A glutamine on a short helix, offering hydrogen bonds from both side chain and backbone, marks this site on topoisomerase II from Gammaproteobacteria. The binder is a nanobody, and each variant is compared with the parent sequence, the best design up to that point. Every structure and every effect on binding described here comes from computation, not experiment.

The target, possibly a single domain of the enzyme: MSQRIVVDIHLSAEEYLRYYRGEIKLVQATSVDGRRVRFPANVLQHVIGHDGIHGRYAIEFDGDGRFQSIKRVD

The starting nanobody: EVQLVESGGGLVQPGGSLRLSCAASGGTISLNVVRWFRQAPGKEREFVAAIIVRIGYTAYADSVKGRFTISADNSKNTAYLQMNSLKPEDTAVYYCAKQREYEGDDWGQGTLVTVSS

A model of the two together, with the target as the first chain:
Amino acid sequence: MSQRIVVDIHLSAEEYLRYYRGEIKLVQATSVDGRRVRFPANVLQHVIGHDGIHGRYAIEFDGDGRFQSIKRVD
Amino acid sequence: EVQLVESGGGLVQPGGSLRLSCAASGGTISLNVVRWFRQAPGKEREFVAAIIVRIGYTAYADSVKGRFTISADNSKNTAYLQMNSLKPEDTAVYYCAKQREYEGDDWGQGTLVTVSS
Repeated sequence: MSQRIVVDIHLSAEEYLRYYRGEIKLVQATSVDGRRVRFPANVLQHVIGHDGIHGRYAIEFDGDGRFQSIKRVD
Repeated sequence: EVQLVESGGGLVQPGGSLRLSCAASGGTISLNVVRWFRQAPGKEREFVAAIIVRIGYTAYADSVKGRFTISADNSKNTAYLQMNSLKPEDTAVYYCAKQREYEGDDWGQGTLVTVSS
């Protein structure tokens, strides 16, 4: 069974690249219902731009917790 | 599964230049987030440079800014690290890493760079 979560993300491209300098490979974001969630930084690689990521996104995972898709929503 | 092969390392005198290559093959034919790391004997692995190929964004460690340039050519599935004005402190094994689609990275086996007079 798939899962869908909606999060607000604010992350610069510099911050994104630096997630891999140390031990932290997870991005922490706030869901629209106010909860803090963590997901692999890899999920963001297809949506990040020169000014980073600043917006609301829907992220879908399959029943095994594997990433399916990410899409900007408003 | 992606295989990464670094090449271009060798022995060079201080002030010299080398160009490292990181060729990708196997399950994917395009690069997006690629990073270079290095590890000198007795030291921890450290970040050197990164590129987001899709958008052309690059980042560098302060110790290499202005001397090293990261680039990529997706027609060849290869990332490069141009290293100019090399110093003895740059001596290390250099590794490339490609961000996987879901979690983690694919790593190469490394290529040795020795800067010695």

Numbering is sequential along each chain, with no antibody scheme, which makes that target glutamine Q45.

## E101L in CDR3

Binder E101 hydrogen-bonds to target H46. Does the E101L variant show enhanced affinity over the parent sequence?

No, predicted affinity is greatly diminished. The variant cannot be placed reliably, so its contacts are unknown. Leucine's inability to form a side-chain hydrogen bond may contribute.

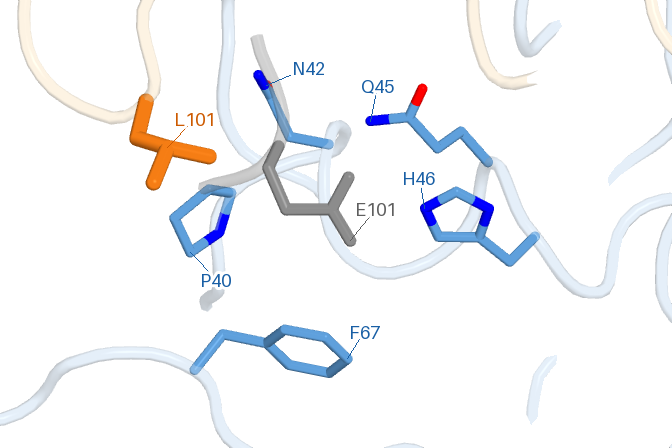
E101L laid onto the parent's pose near target N42, Q45 and H46, with the old side chain gray, the new one orange and target residues blue. Dashes in these pictures mark polar contacts in a single prediction; the text counts only contacts that most of the models share.

## I55R in CDR2

Binder I55 rests against target G49 and H50, and its backbone hydrogen-bonds to H50. Is I55R likely to make the binder stickier?

No, it is predicted to be far less sticky, and no dependable binding geometry emerges. A long, charged side chain may fit this target loop less well than compact isoleucine.

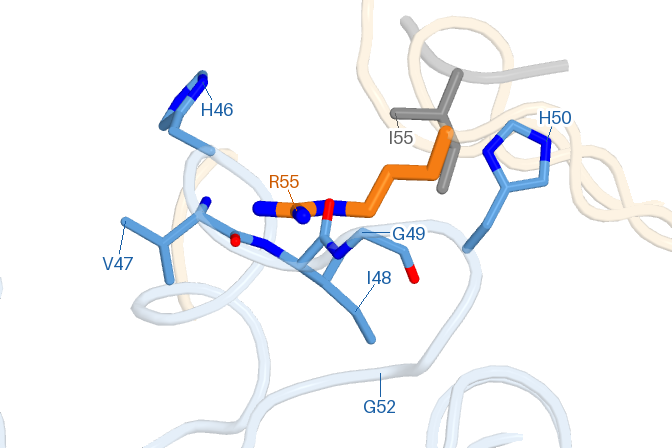
I55R laid onto the parent's pose beside target I48, G49 and H50.

## R100Q in CDR3

Binder R100 hydrogen-bonds through its backbone to target N42 and Q45. Would R100Q be an affinity-maturing mutation?

No, it severely erodes predicted affinity and leaves the binder's placement uncertain. Glutamine has the same backbone groups, so the original contacts do not explain the loss.

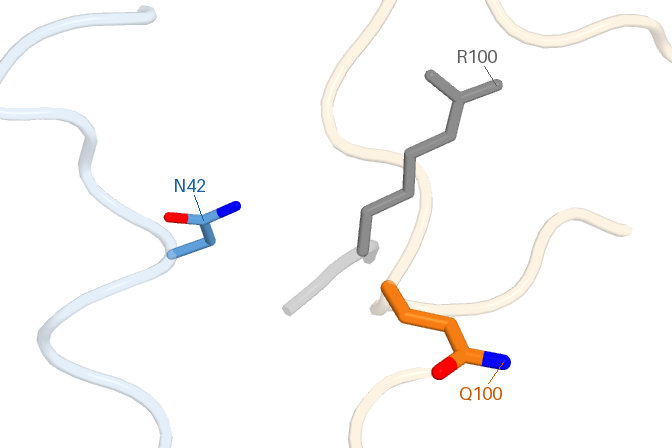
R100Q beside target N42.

## I52Y in CDR2

Binder I52 lies against target L17. Does I52Y enhance affinity?

No, computed affinity drops sharply. The tyrosine hydrogen-bonds to target Y16 and contacts Y16, Y20 and I48, but the binder shifts, and its N32 and R35 lose their bonds to the backbone of target Q45 and L17. The ring probably needs more room than this position offers.

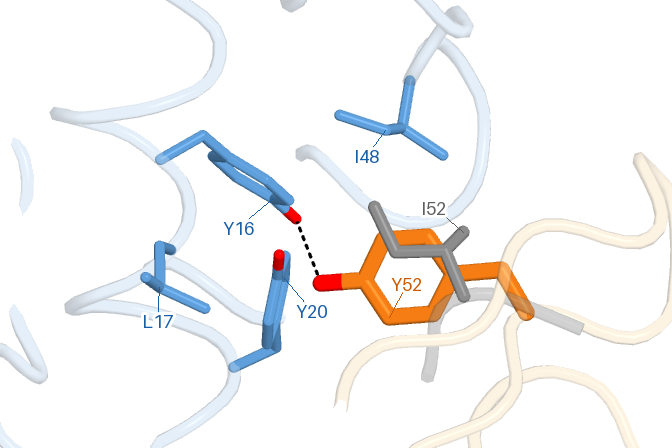
I52Y among target Y16, L17, Y20 and I48.

## Y57G in CDR2

Binder Y57 covers target A13, L17 and H50 and hydrogen-bonds to E14. Compared with the parent sequence, has Y57G improved binding?

No, predicted binding has declined steeply. Glycine only grazes target L17, and contacts elsewhere rearrange. Removing the ring likely leaves this helix surface poorly covered.

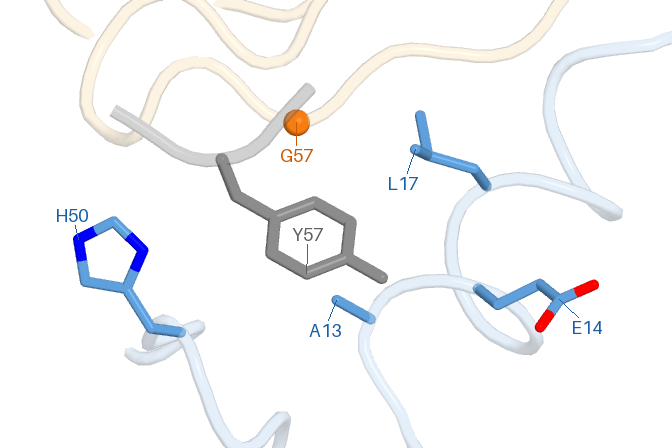
Y57G with target A13, E14, L17 and H50.

## R54K in CDR2

Binder R54 hydrogen-bonds to the backbone of target Q45 and I48 and leans on H46. Is R54K likely to give a stickier binder?

No, the expected result is a less sticky one. Of those contacts, lysine keeps only the bond to I48. The charge is unchanged, which suggests that arginine's broad, branched tip matters for bridging backbone carbonyls.

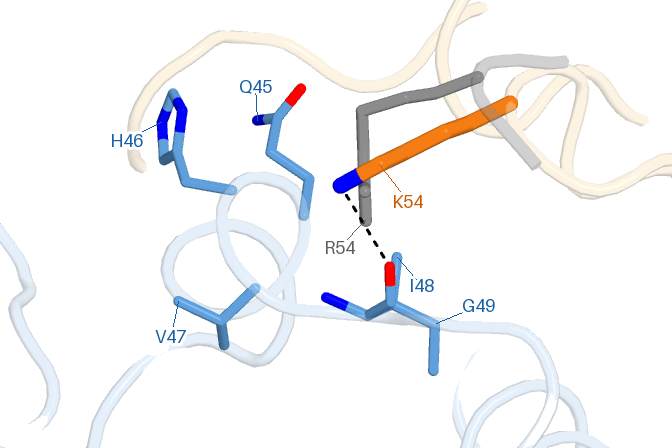
R54K alongside target Q45, H46 and I48.

## Q99S in CDR3

Binder Q99 hydrogen-bonds to target Y16 and presses against N42 and Q45. Would Q99S count as affinity maturation?

Yes, it matures predicted affinity. Serine gives up those contacts and hydrogen-bonds to target Q45, while binder V33 and R35 gain contacts with target Y20. A smaller polar residue may let the surfaces settle together better. Q99S is carried forward into the parent sequence.

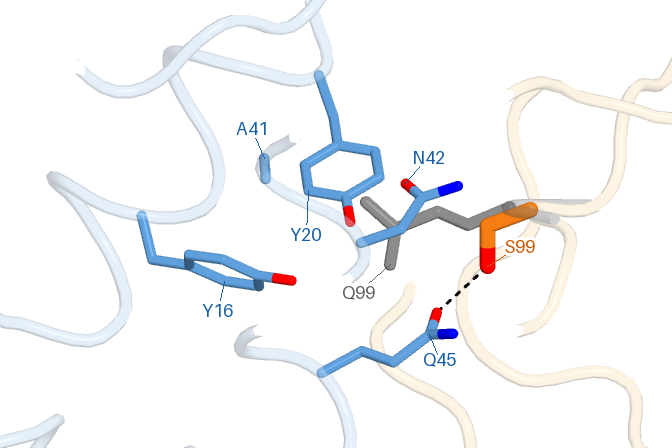
Q99S among target Y16, Y20, N42 and Q45.

## R35K in CDR1

Binder R35 now rests on target Y20, hydrogen-bonds to the backbone of Y20 and G22, and sits near the like-charged K25. Does R35K show enhanced affinity?

No, computed affinity is comparable, and R35 stays. Lysine keeps the Y20 contacts and remains near K25 but drops the G22 bond, which may therefore contribute little.

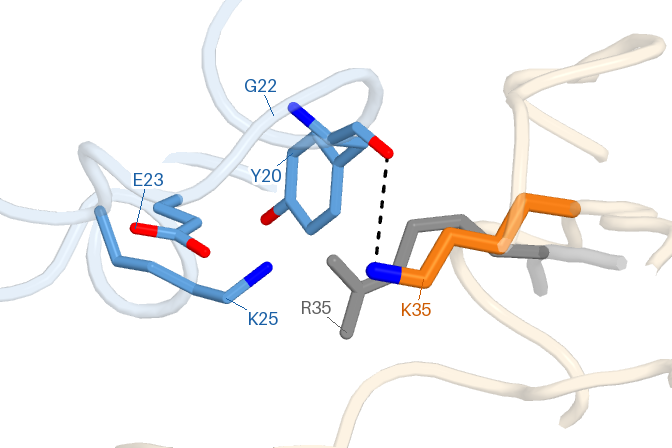
R35K near target Y20, G22 and K25.

## R100S in CDR3

The backbone of binder R100 still bonds to target N42 and Q45. Has binding improved with R100S?

No, modelled binding has declined greatly. Serine keeps the backbone bond to N42, but both it and binder S99 lose their bonds to target Q45. Since glutamine also fares badly here, arginine may help hold the loop in shape.

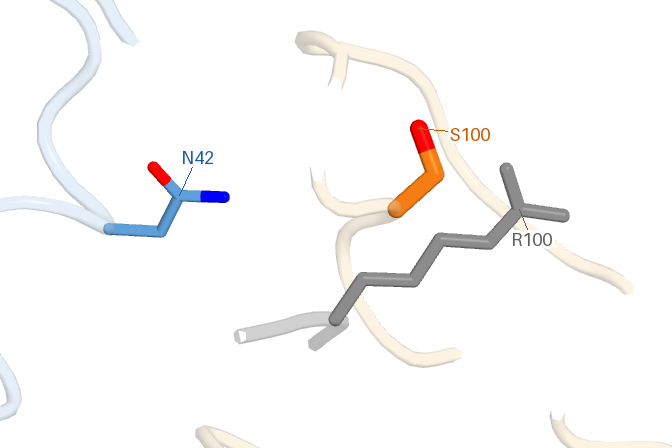
R100S beside target N42.

## D105S in CDR3

Binder D105 forms a salt bridge with target K25. Is D105S likely to make the nanobody stickier?

No, it is predicted to be much less sticky. Serine finds no lasting contact with the target, and binder R100 loses its backbone bond to target Q45. The likely cost is giving up an interaction with nothing at that position to replace it.

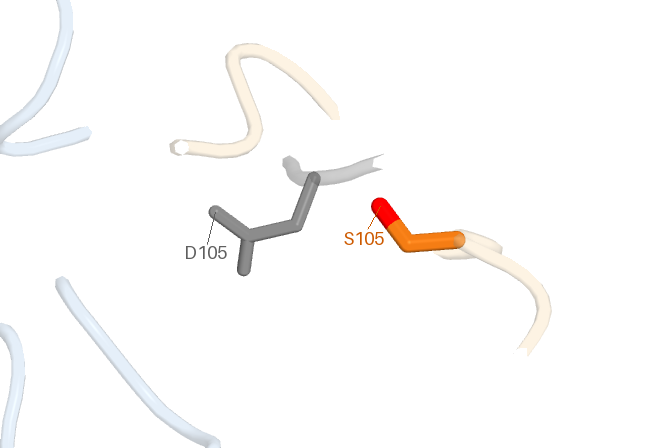
D105S with the parent binder laid onto the variant's pose and no target residue near enough to draw.

## A50S in CDR2

Binder A50 only brushes target L17. Would A50S be considered affinity-maturing?

No, predicted affinity stays flat, and the mutation is not kept. Serine makes the same glancing contact, its hydroxyl apparently neither finding a partner nor getting in the way.

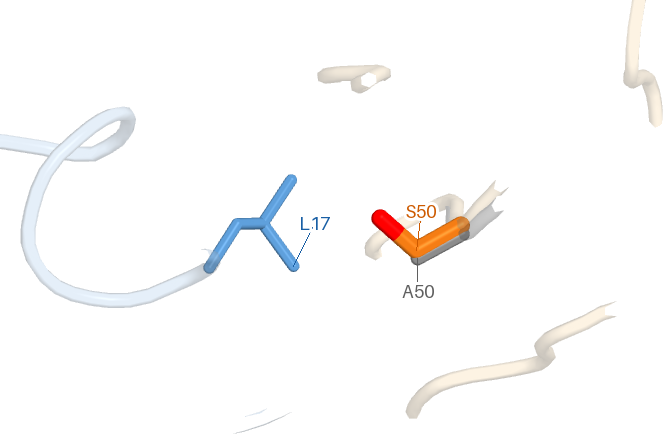
A50S near target L17.

## Y57W in CDR2

In the current parent sequence, binder Y57 lies across target A13, E14 and L17. Does Y57W enhance affinity?

No, computed affinity is diminished. Tryptophan meets target Y20 instead, and binder I52 loses touch with target L17. Together with the glycine result, this suggests that tyrosine is well sized for this stretch of helix.

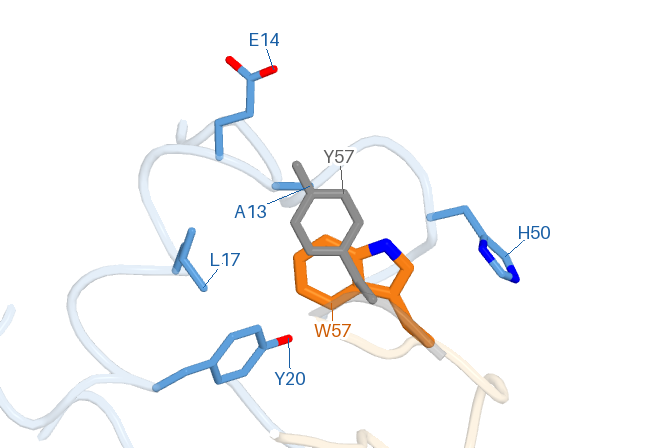
Y57W with target A13, E14, L17 and Y20.

## S99E in CDR3

Binder S99 hydrogen-bonds to target Q45. Does the S99E variant improve on the parent sequence?

No, predicted binding declines sharply. Glutamate hydrogen-bonds to target Y20, contacts N42 and forms a salt bridge with K25. However, binder R100, E103 and G104 lose contacts with target Q45, P40 and N42, respectively. The new interactions seem to come at the expense of the rest of the loop.

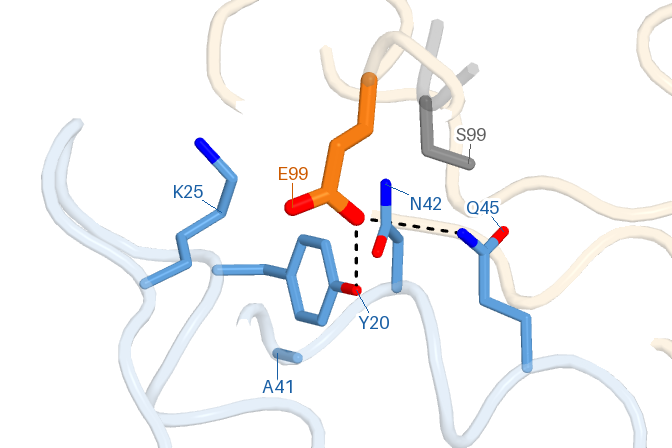
S99E among target Y20, K25, N42 and Q45.

## N32F in CDR1

Binder N32 sits against target Q45. Is N32F likely to make the binder stickier?

No, it is expected to be far less sticky. Phenylalanine hardly reaches Q45, and although binder V33 gains a backbone bond to that glutamine, binder S99 and R100 lose theirs. The bulky ring probably disturbs this polar cluster.

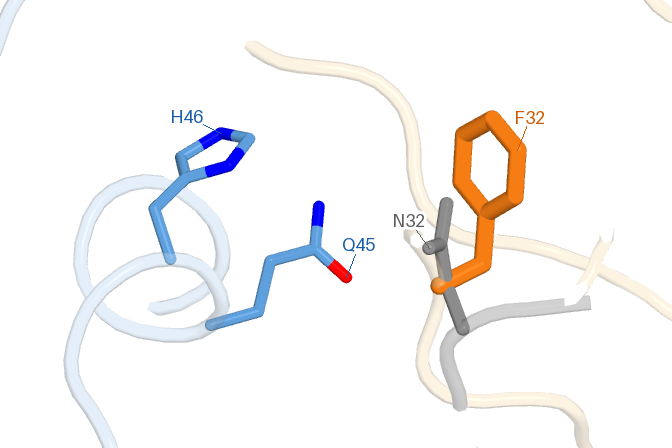
N32F near target Q45 and H46.

## A59D in CDR2

Binder A59 touches target L17. Would A59D mature affinity?

No, computed affinity stays flat, so A59 remains. Aspartate keeps the L17 contact and adds a salt bridge to target R21, while binder N32 and R54 lose packing against target Q45 and H46. Those losses, or the cost of stripping water from the charges, may cancel the gain.

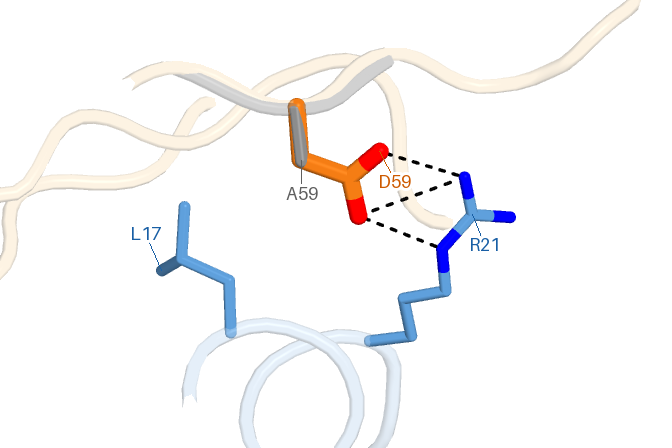
A59D with target L17 and R21.

## I55R with S99 in place

Binder I55 still contacts target G49 and H50, with a backbone bond to H50. Does I55R enhance affinity now that the parent sequence carries Q99S?

No, predicted affinity is diminished. Arginine keeps contact with target G49 and bonds to the I48 backbone, but lets go of H50. Its poor showing in both backgrounds suggests that isoleucine fits this loop better.

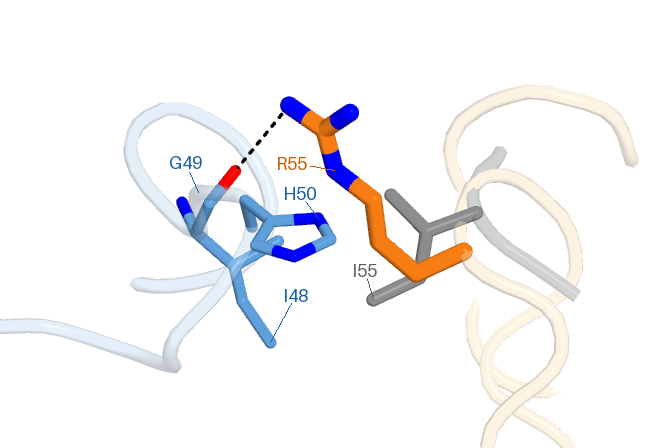
I55R beside target I48, G49 and H50.

## S99R in CDR3

Binder S99 has target Q45 as its hydrogen-bond partner. Has S99R improved binding over the parent sequence?

No, modelled binding has declined severely. Arginine reaches the backbone of target Y19 and lies against Y20 and N42, but neither it nor binder R100 retains a bond to Q45. Glutamine, glutamate and arginine all trail serine, pointing to size more than charge.

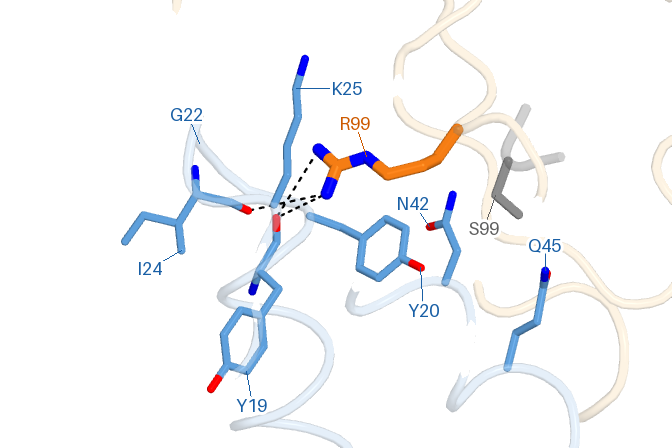
S99R among target Y19, Y20, N42 and Q45.

## D105V in CDR3

Binder D105 pairs its charge with target K25. Is D105V likely to make the binder stickier?

Yes, it is predicted to be stickier, and the mutation is kept. Valine trades the salt bridge for packing against target I24. Binder V33 gains a backbone bond to target Q45, though some other contacts with Q45 and H46 are lost. Serine also removes the charge yet fares badly, so the new hydrophobic contact is the likely benefit.

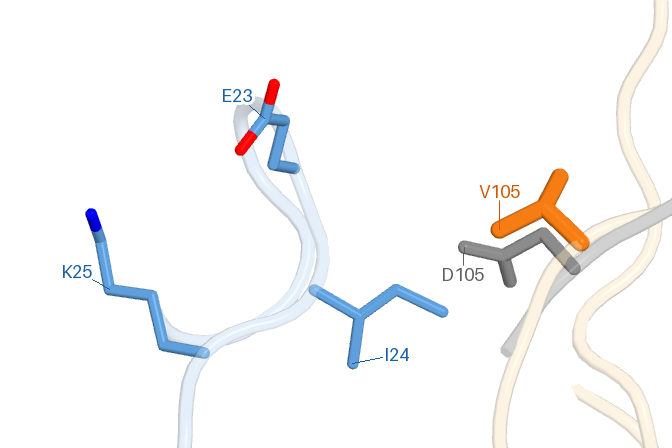
D105V near target E23, I24 and K25.

## The resulting design

The best design overall carries Q99S and D105V, and its predicted binding is far better than that of the starting nanobody.

Its sequence: EVQLVESGGGLVQPGGSLRLSCAASGGTISLNVVRWFRQAPGKEREFVAAIIVRIGYTAYADSVKGRFTISADNSKNTAYLQMNSLKPEDTAVYYCAKSREYEGVDWGQGTLVTVSS

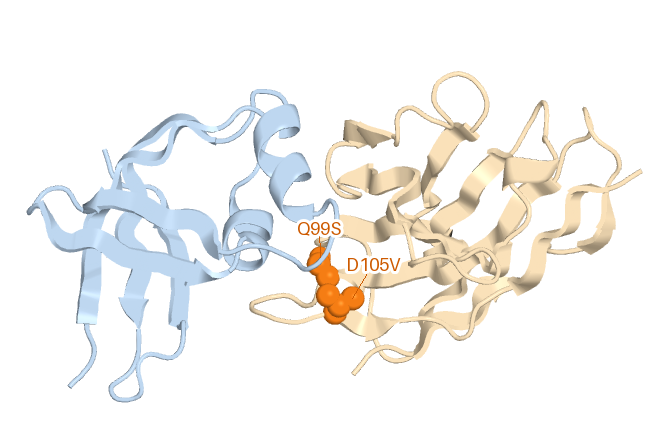
The whole final complex, with the target pale blue, the binder pale orange and the side chains changed by Q99S and D105V as orange spheres.

## What does this target want from a binder?

Around target N42, Q45 and H46, the predictions favor a CDR3 that hydrogen-bonds largely through its backbone, at binder R100, E101 and G104. A small polar serine suits position 99, while R100 and E101 outperform the replacements tried. At binder position 105, a compact hydrophobic side chain against target I24 is preferred to a salt bridge with K25.

In CDR2, they favor isoleucine at 52 against target Y16, L17 and I48, arginine at 54 to bridge the target backbone, isoleucine at 55 against G49 and H50, and tyrosine at 57 across A13, E14 and L17. Binder position 35 engages target Y20 about equally well with arginine or lysine, and serine at 50 or aspartate at 59 is tolerated without gain.

The predictions argue against large rings at binder positions 32 and 52, arginine at 55, glycine or tryptophan at 57, long side chains at 99, and leaving 105 without a partner. Added hydrogen bonds or salt bridges appear to be worth little when they unsettle the existing contacts around target Q45.